# Refining an antibody Fv against nitrate reductase

The starting design is an antibody Fv modelled against nitrate reductase from a Rhodospirillaceae bacterium. The target sequence may represent just one domain of the protein.

Target sequence: MFSNPKKQNADHTNRVKALVRDIWGIDEGVVIMVSELKCYEDGCPELETVVVLMDEGAQPKTIKINKCLSEIDVKTISSHCPA

Starting design: VH: EVKLHQSGAELVNPGASVKISCKAPGYSLYFGAIEWVKQRPGHGLEWIGEIHLSSGRTNYNEKFKDKATFTADTSSNTAYMQLSSLTSDDSAVYYCAKNNLAYWGQGTTVTVSS VL: DIELTQSPSSMYASLGERVTITCKASQDIDEKLNWFQQKPGKSPKTLIYHAEVLKDGVPSRFSGSGSGQDYSLIISSLEFEDMGIYYCLQYEELPRTFGGGTKLELK

Residues are numbered sequentially along each chain, not by an antibody scheme. All structures and outcomes here come from computational prediction, and real binding may differ.

In CDR-H1, heavy-chain F31 lies against target V30, L53, M54 and K61, while heavy-chain Y30 hydrogen-bonds to target D55. CDR-H2 gathers around target D27, and CDR-H3 reaches target D22 and C81. The light chain rests on target V74, K75 and S78 and forms a salt bridge with target D22.

Each trial is compared with the reference, the best design so far, beginning with this one.

## Trial 1: heavy-chain Y103I

Heavy-chain Y103, in CDR-H3, rests against target C81. Changing it to isoleucine leaves the ranking about the same, and the reference stands. The new side chain touches target A83 instead, apparently trading one modest contact for another.

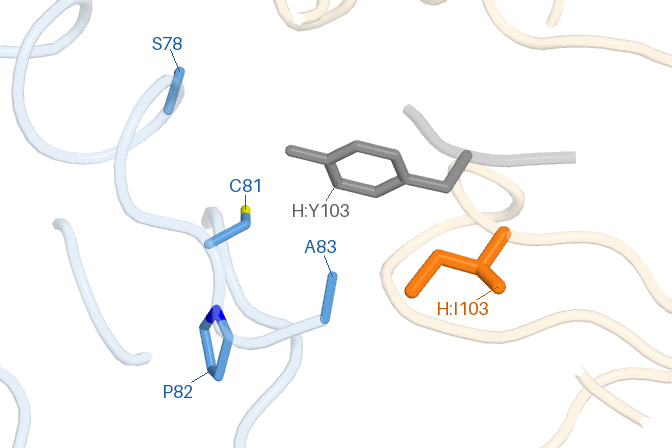
Heavy-chain Y103I, with the old side chain in gray, the new one in orange, and target S78, C81, P82 and A83 in blue. Here and below, any dashes link polar atoms that lie close in one sampled model; the discussion ignores those that don't recur across predictions.

## Trial 2: heavy-chain N99S

Heavy-chain N99, another CDR-H3 residue touching target C81, is shortened to serine. Predicted binding is essentially unchanged, so asparagine stays. Serine only grazes target I23, W24 and C81, suggesting that the original packing contributes little in this design.

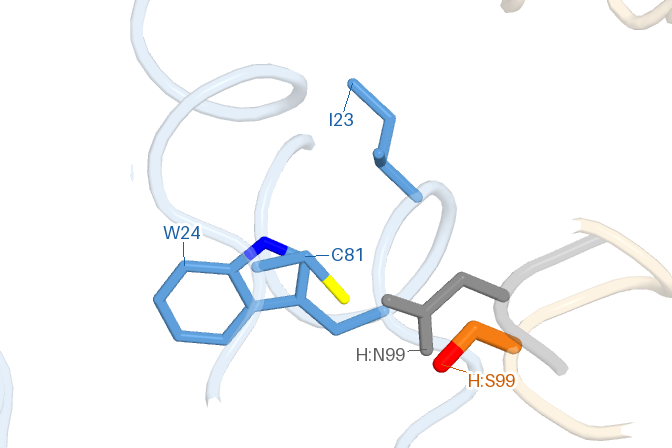
Heavy-chain N99S beside target I23, W24 and C81.

## Trial 3: heavy-chain S55Y

In CDR-H2, heavy-chain S55 hydrogen-bonds to target D27. With tyrosine in its place, the design ranks lower and is set aside. The tyrosine cannot be placed reliably, so any explanation is tentative, but a large ring is unlikely to reproduce serine's short reach to the carboxylate.

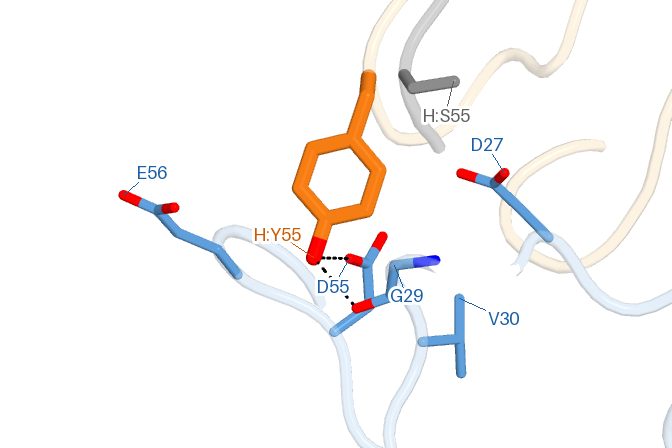
Heavy-chain S55Y with target D27, G29, V30, D55 and E56.

## Trial 4: light-chain V53I

Light-chain V53, in CDR-L2, leans on target K75. Extending it to isoleucine makes no appreciable difference to the ranking, and valine is retained. Isoleucine reaches target V74 as well as K75, but the added hydrophobic contact seems to count for little.

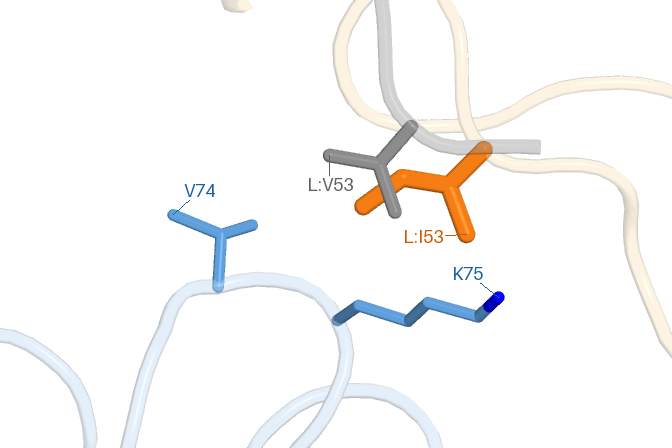
Light-chain V53I next to target V74 and K75.

## Trial 5: light-chain Y49F

This mutation removes the hydroxyl from light-chain Y49, a framework residue lying against target S78. It is expected neither to help nor to hurt and is not kept. Phenylalanine preserves the contact, so the ring probably does the work at this stage.

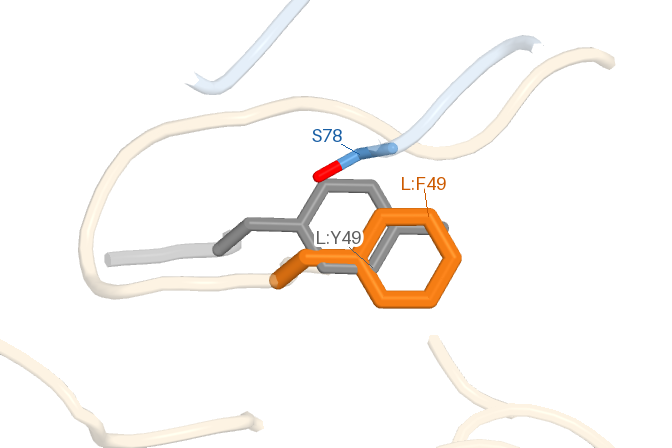
Light-chain Y49F beside target S78.

## Trial 6: light-chain K32R

Light-chain K32, in CDR-L1, forms the salt bridge with target D22. An arginine here ranks about level with the reference, which stays in place. The salt bridge survives, and either positive side chain appears adequate in this setting.

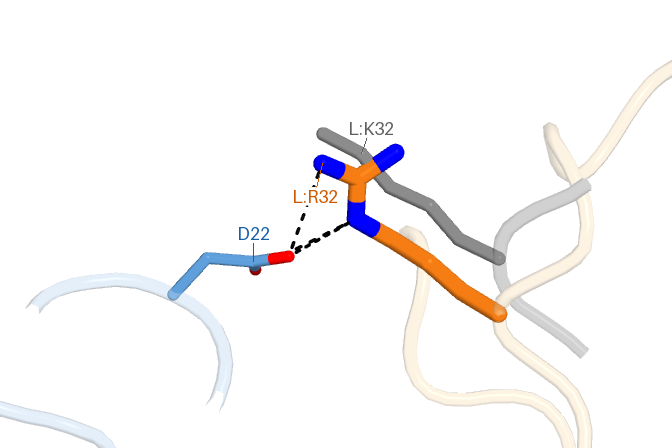
Light-chain K32R with target D22.

## Trial 7: heavy-chain N100W

Heavy-chain N100, in CDR-H3, hydrogen-bonds to the backbone of target D22. Substituting tryptophan has little effect on predicted binding, and the mutation is not carried forward. W100 packs against target D22 and I23 and hydrogen-bonds to both backbones. These richer contacts do not explain the flat result.

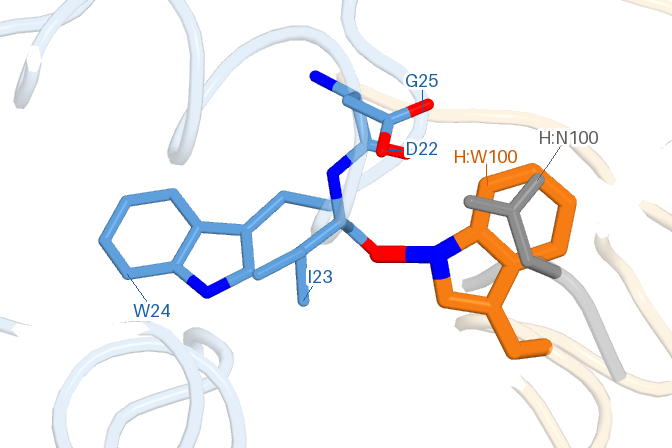
Heavy-chain N100W alongside target D22, I23, W24 and G25.

## Trial 8: heavy-chain G32F

Heavy-chain G32, in CDR-H1, makes only glancing contact with target W24, G25 and I26. With phenylalanine here, the design is predicted to bind far better and becomes the reference.

The ring settles against target I26, L53, K61 and P82, probably filling a largely hydrophobic space that glycine leaves empty. Its neighbours gain contacts too: heavy-chain Y30 with target G57, and heavy-chain F31 with target D55 and A58.

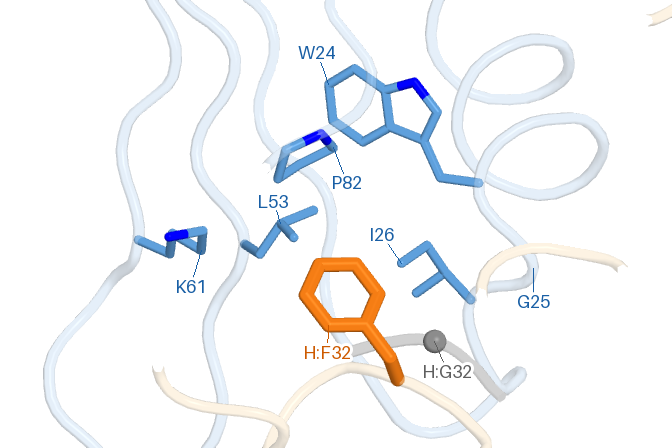
Heavy-chain G32F among target W24, G25, I26, L53, K61 and P82.

## Trial 9: heavy-chain R57K

Heavy-chain R57, in CDR-H2, forms a salt bridge with target D27. Exchanging it for lysine yields a similar ranking, so arginine remains. Lysine hardly reaches target D27, and heavy-chain N99 loses its packing against target W24. This salt bridge therefore seems dispensable.

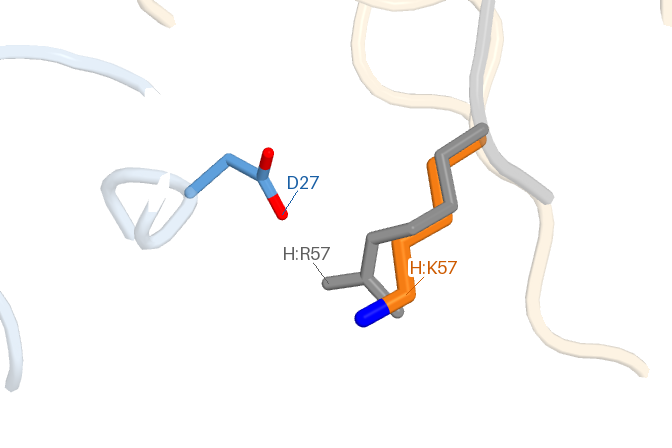
Heavy-chain R57K near target D27.

## Trial 10: heavy-chain H52G

Heavy-chain H52, also in CDR-H2, presses against target D27, and glycine removes its side chain entirely. The design ranks higher, so H52G joins G32F in the reference.

Glycine itself scarcely touches target D27, but new backbone-to-backbone hydrogen bonds link heavy-chain F31 to target D27 and heavy-chain A33 to target G25. Heavy-chain F32 gains target W24 and loses target L53, while heavy-chain Y30 and F31 give up target G57 and A58, respectively. Removing the histidine plausibly lets the two backbones approach closely enough to pair.

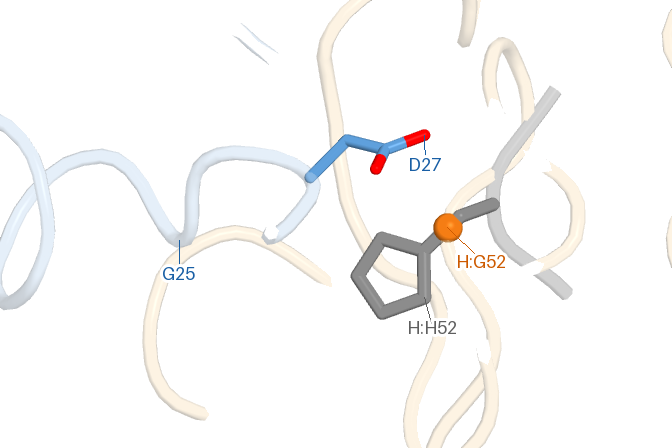
Heavy-chain H52G with target G25 and D27.

## Trial 11: heavy-chain S54T

In CDR-H2, heavy-chain S54 hydrogen-bonds to target D55 and, through its backbone, to target D27. A threonine version is predicted to bind about as well and is not adopted. It keeps the backbone bond and replaces the other with packing against target D27, V30 and D55, apparently an even exchange.

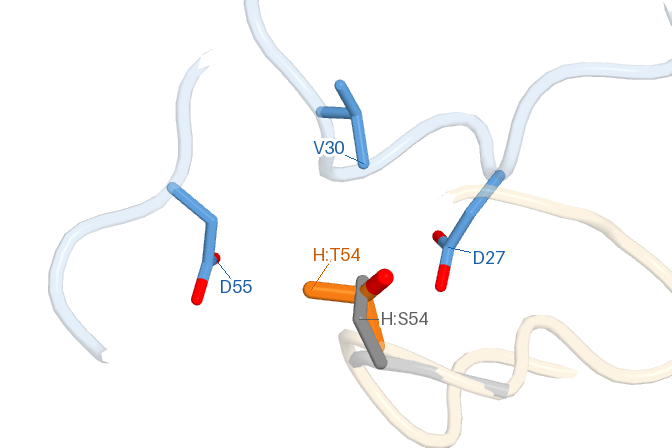
Heavy-chain S54T beside target D27, V30 and D55.

## Trial 12: heavy-chain S28R

Heavy-chain S28, in CDR-H1, just brushes target A83. Mutation to arginine is expected to hurt badly, and serine stays.

Arginine finds no stable partner on the target. Hydrogen bonds from heavy-chain Y30 to target D55 and from the heavy-chain L53 backbone to target D27 disappear. Gains elsewhere, including a salt bridge between heavy-chain R57 and target E28, do not compensate. The damage is probably indirect, through a change in how the loops sit.

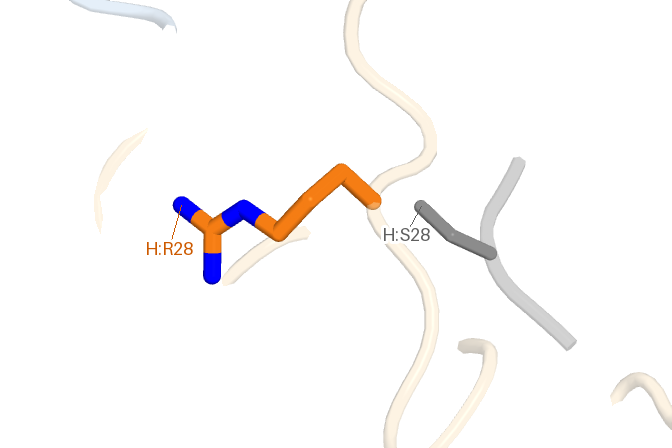
Heavy-chain S28R, with no target residue near enough to be drawn.

## Trial 13: heavy-chain S55Y

In the current reference, heavy-chain S55 hydrogen-bonds to target D27 through both backbone and side chain. Tyrosine, tried in this new setting, ranks far lower and is rejected.

The ring lies against target D55 instead. The backbones of heavy-chain L53 and S54 also lose their bonds to target D27, and heavy-chain N59 loses one to target E28. Together with trial 3, this suggests that the loop needs a small residue here to cradle the aspartate.

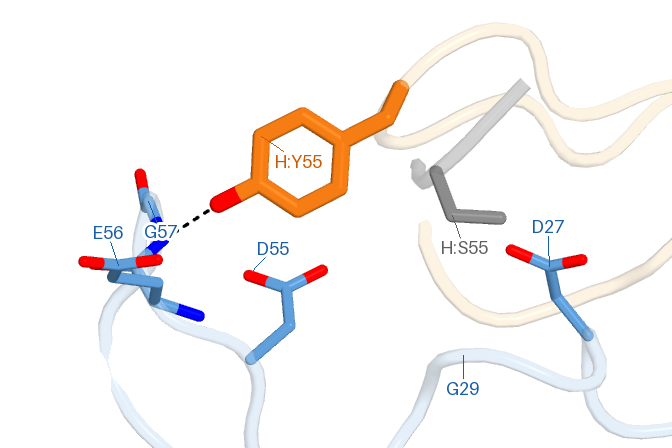
Heavy-chain S55Y with target D27, G29, D55, E56 and G57.

## Trial 14: heavy-chain F32L

Heavy-chain F32 now sits against target W24, I26 and P82. With leucine, which is hydrophobic but smaller, the design is predicted to bind far worse, and the reference holds.

Leucine only skims target W24, G25 and D27. Heavy-chain L29 picks up target L53 and P82, but heavy-chain Y30 loses target D55 and heavy-chain L53 loses its backbone bond to target D27. Hydrophobicity alone seems insufficient without the ring's size and shape.

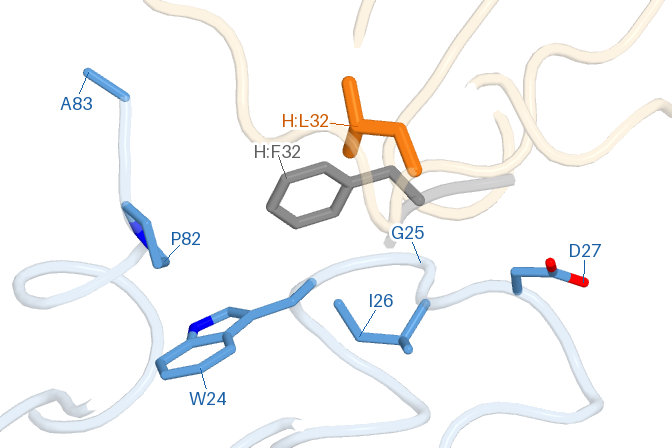
Heavy-chain F32L among target W24, G25, I26, D27, P82 and A83.

## Trial 15: light-chain K32R

Light-chain K32 still pairs with target D22, and arginine is now tested alongside heavy-chain G32F/H52G. The design ranks lower, so lysine is kept.

The salt bridge persists. Heavy-chain N99 loses a hydrogen bond to the target W24 backbone, while heavy-chain N100 gains one to the target D22 backbone. These shifts do not clearly explain the drop, but the contrast with trial 6 suggests that even a conservative mutation depends on its surroundings.

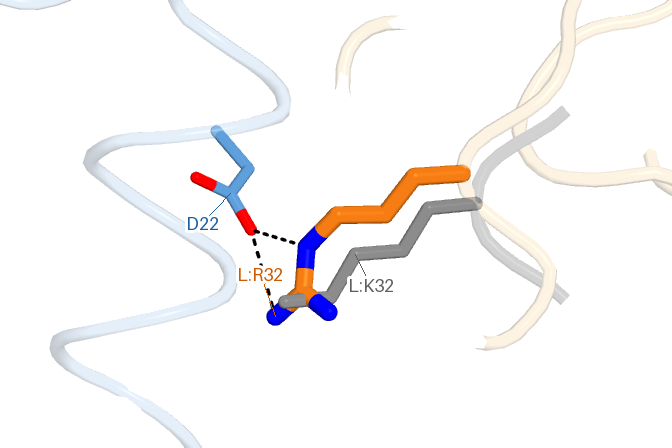
Light-chain K32R next to target D22.

## Trial 16: heavy-chain F32G

This mutation returns heavy-chain F32 to glycine, removing the ring that contacts target W24, I26 and P82. The ranking falls sharply, and phenylalanine stays.

Glycine makes only faint contact with target G25, I26 and D27, and heavy-chain Y30, L53 and N59 lose hydrogen bonds to the target. The ring thus still matters with heavy-chain H52G present, probably because it also seats the surrounding loops.

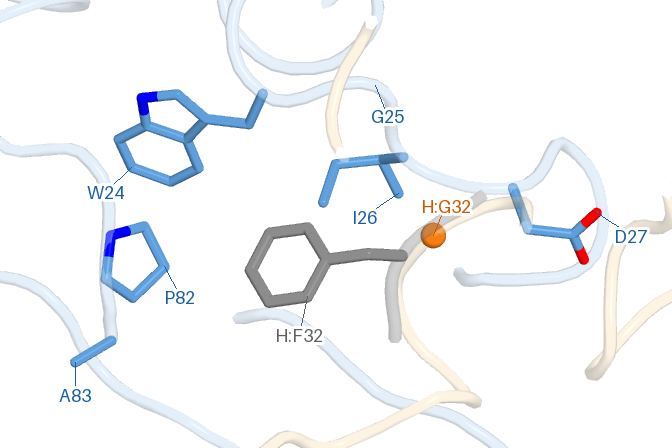
Heavy-chain F32G among target W24, G25, I26, D27, P82 and A83.

## Trial 17: heavy-chain A102Q

Heavy-chain A102, in CDR-H3, has no consistent contact with the target. Lengthening it to glutamine is expected to help, and this design becomes the reference.

Glutamine hydrogen-bonds to the backbone of target I23. Heavy-chain N99 moves its hydrogen bond from the backbone of target W24 to that of I23, heavy-chain N100 bonds to the target D22 backbone, and heavy-chain F32 adds contact with target C81. The longer polar side chain likely spans a gap that alanine cannot.

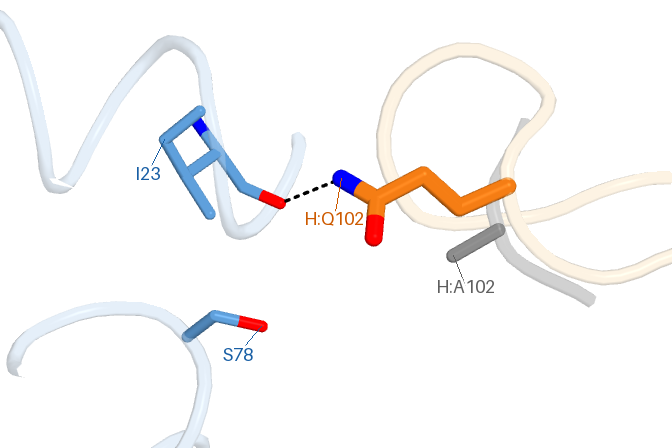
Heavy-chain A102Q with target I23 and S78.

## The resulting design

The best design carries heavy-chain G32F/H52G/A102Q and an unchanged light chain. It is predicted to bind far better than the starting design, and its interface is modelled with confidence.

Final design: VH: EVKLHQSGAELVNPGASVKISCKAPGYSLYFFAIEWVKQRPGHGLEWIGEIGLSSGRTNYNEKFKDKATFTADTSSNTAYMQLSSLTSDDSAVYYCAKNNLQYWGQGTTVTVSS VL: DIELTQSPSSMYASLGERVTITCKASQDIDEKLNWFQQKPGKSPKTLIYHAEVLKDGVPSRFSGSGSGQDYSLIISSLEFEDMGIYYCLQYEELPRTFGGGTKLELK

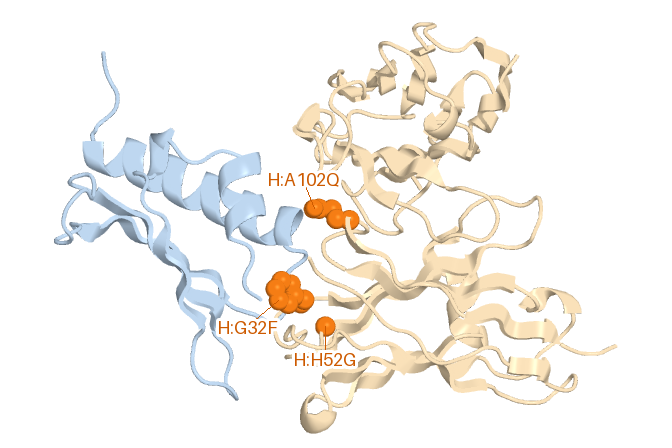
The whole final complex, with the target in pale blue, the binder in pale orange, and side chains that differ from the start as orange spheres.

## What this target wants from a binder

The predictions favor an aromatic core in CDR-H1. Heavy-chain F32 covers target W24, I26, C81 and P82, and neither leucine nor glycine can stand in for it. Beside it, heavy-chain F31 lies on target V30, L53, M54 and K61, and heavy-chain Y30 bonds to target D55, though no trial varies these two.

Around that core, they favor close hydrogen bonding. Glycine at heavy-chain position 52 appears to make room for backbone pairing with target G25 and D27. The backbone of heavy-chain residues 53 to 55 holds target D27, helped by the small hydroxyl side chain of S55. Glutamine at heavy-chain position 102 joins N99 and N100 in engaging the backbone of target D22 and I23. On the light chain, lysine is the preferred residue at position 32 for pairing with target D22, while Y49, H50 and V53 cover the surface around target V74.

The predictions argue against tyrosine at heavy-chain position 55, arginine at heavy-chain position 28, and loss of the ring at heavy-chain position 32. They also give little reward for extra contacts alone, as heavy-chain N100W and light-chain V53I show. They favor mutations that fill a space or allow a closer fit while preserving the hydrogen bonds around target D27 and D55.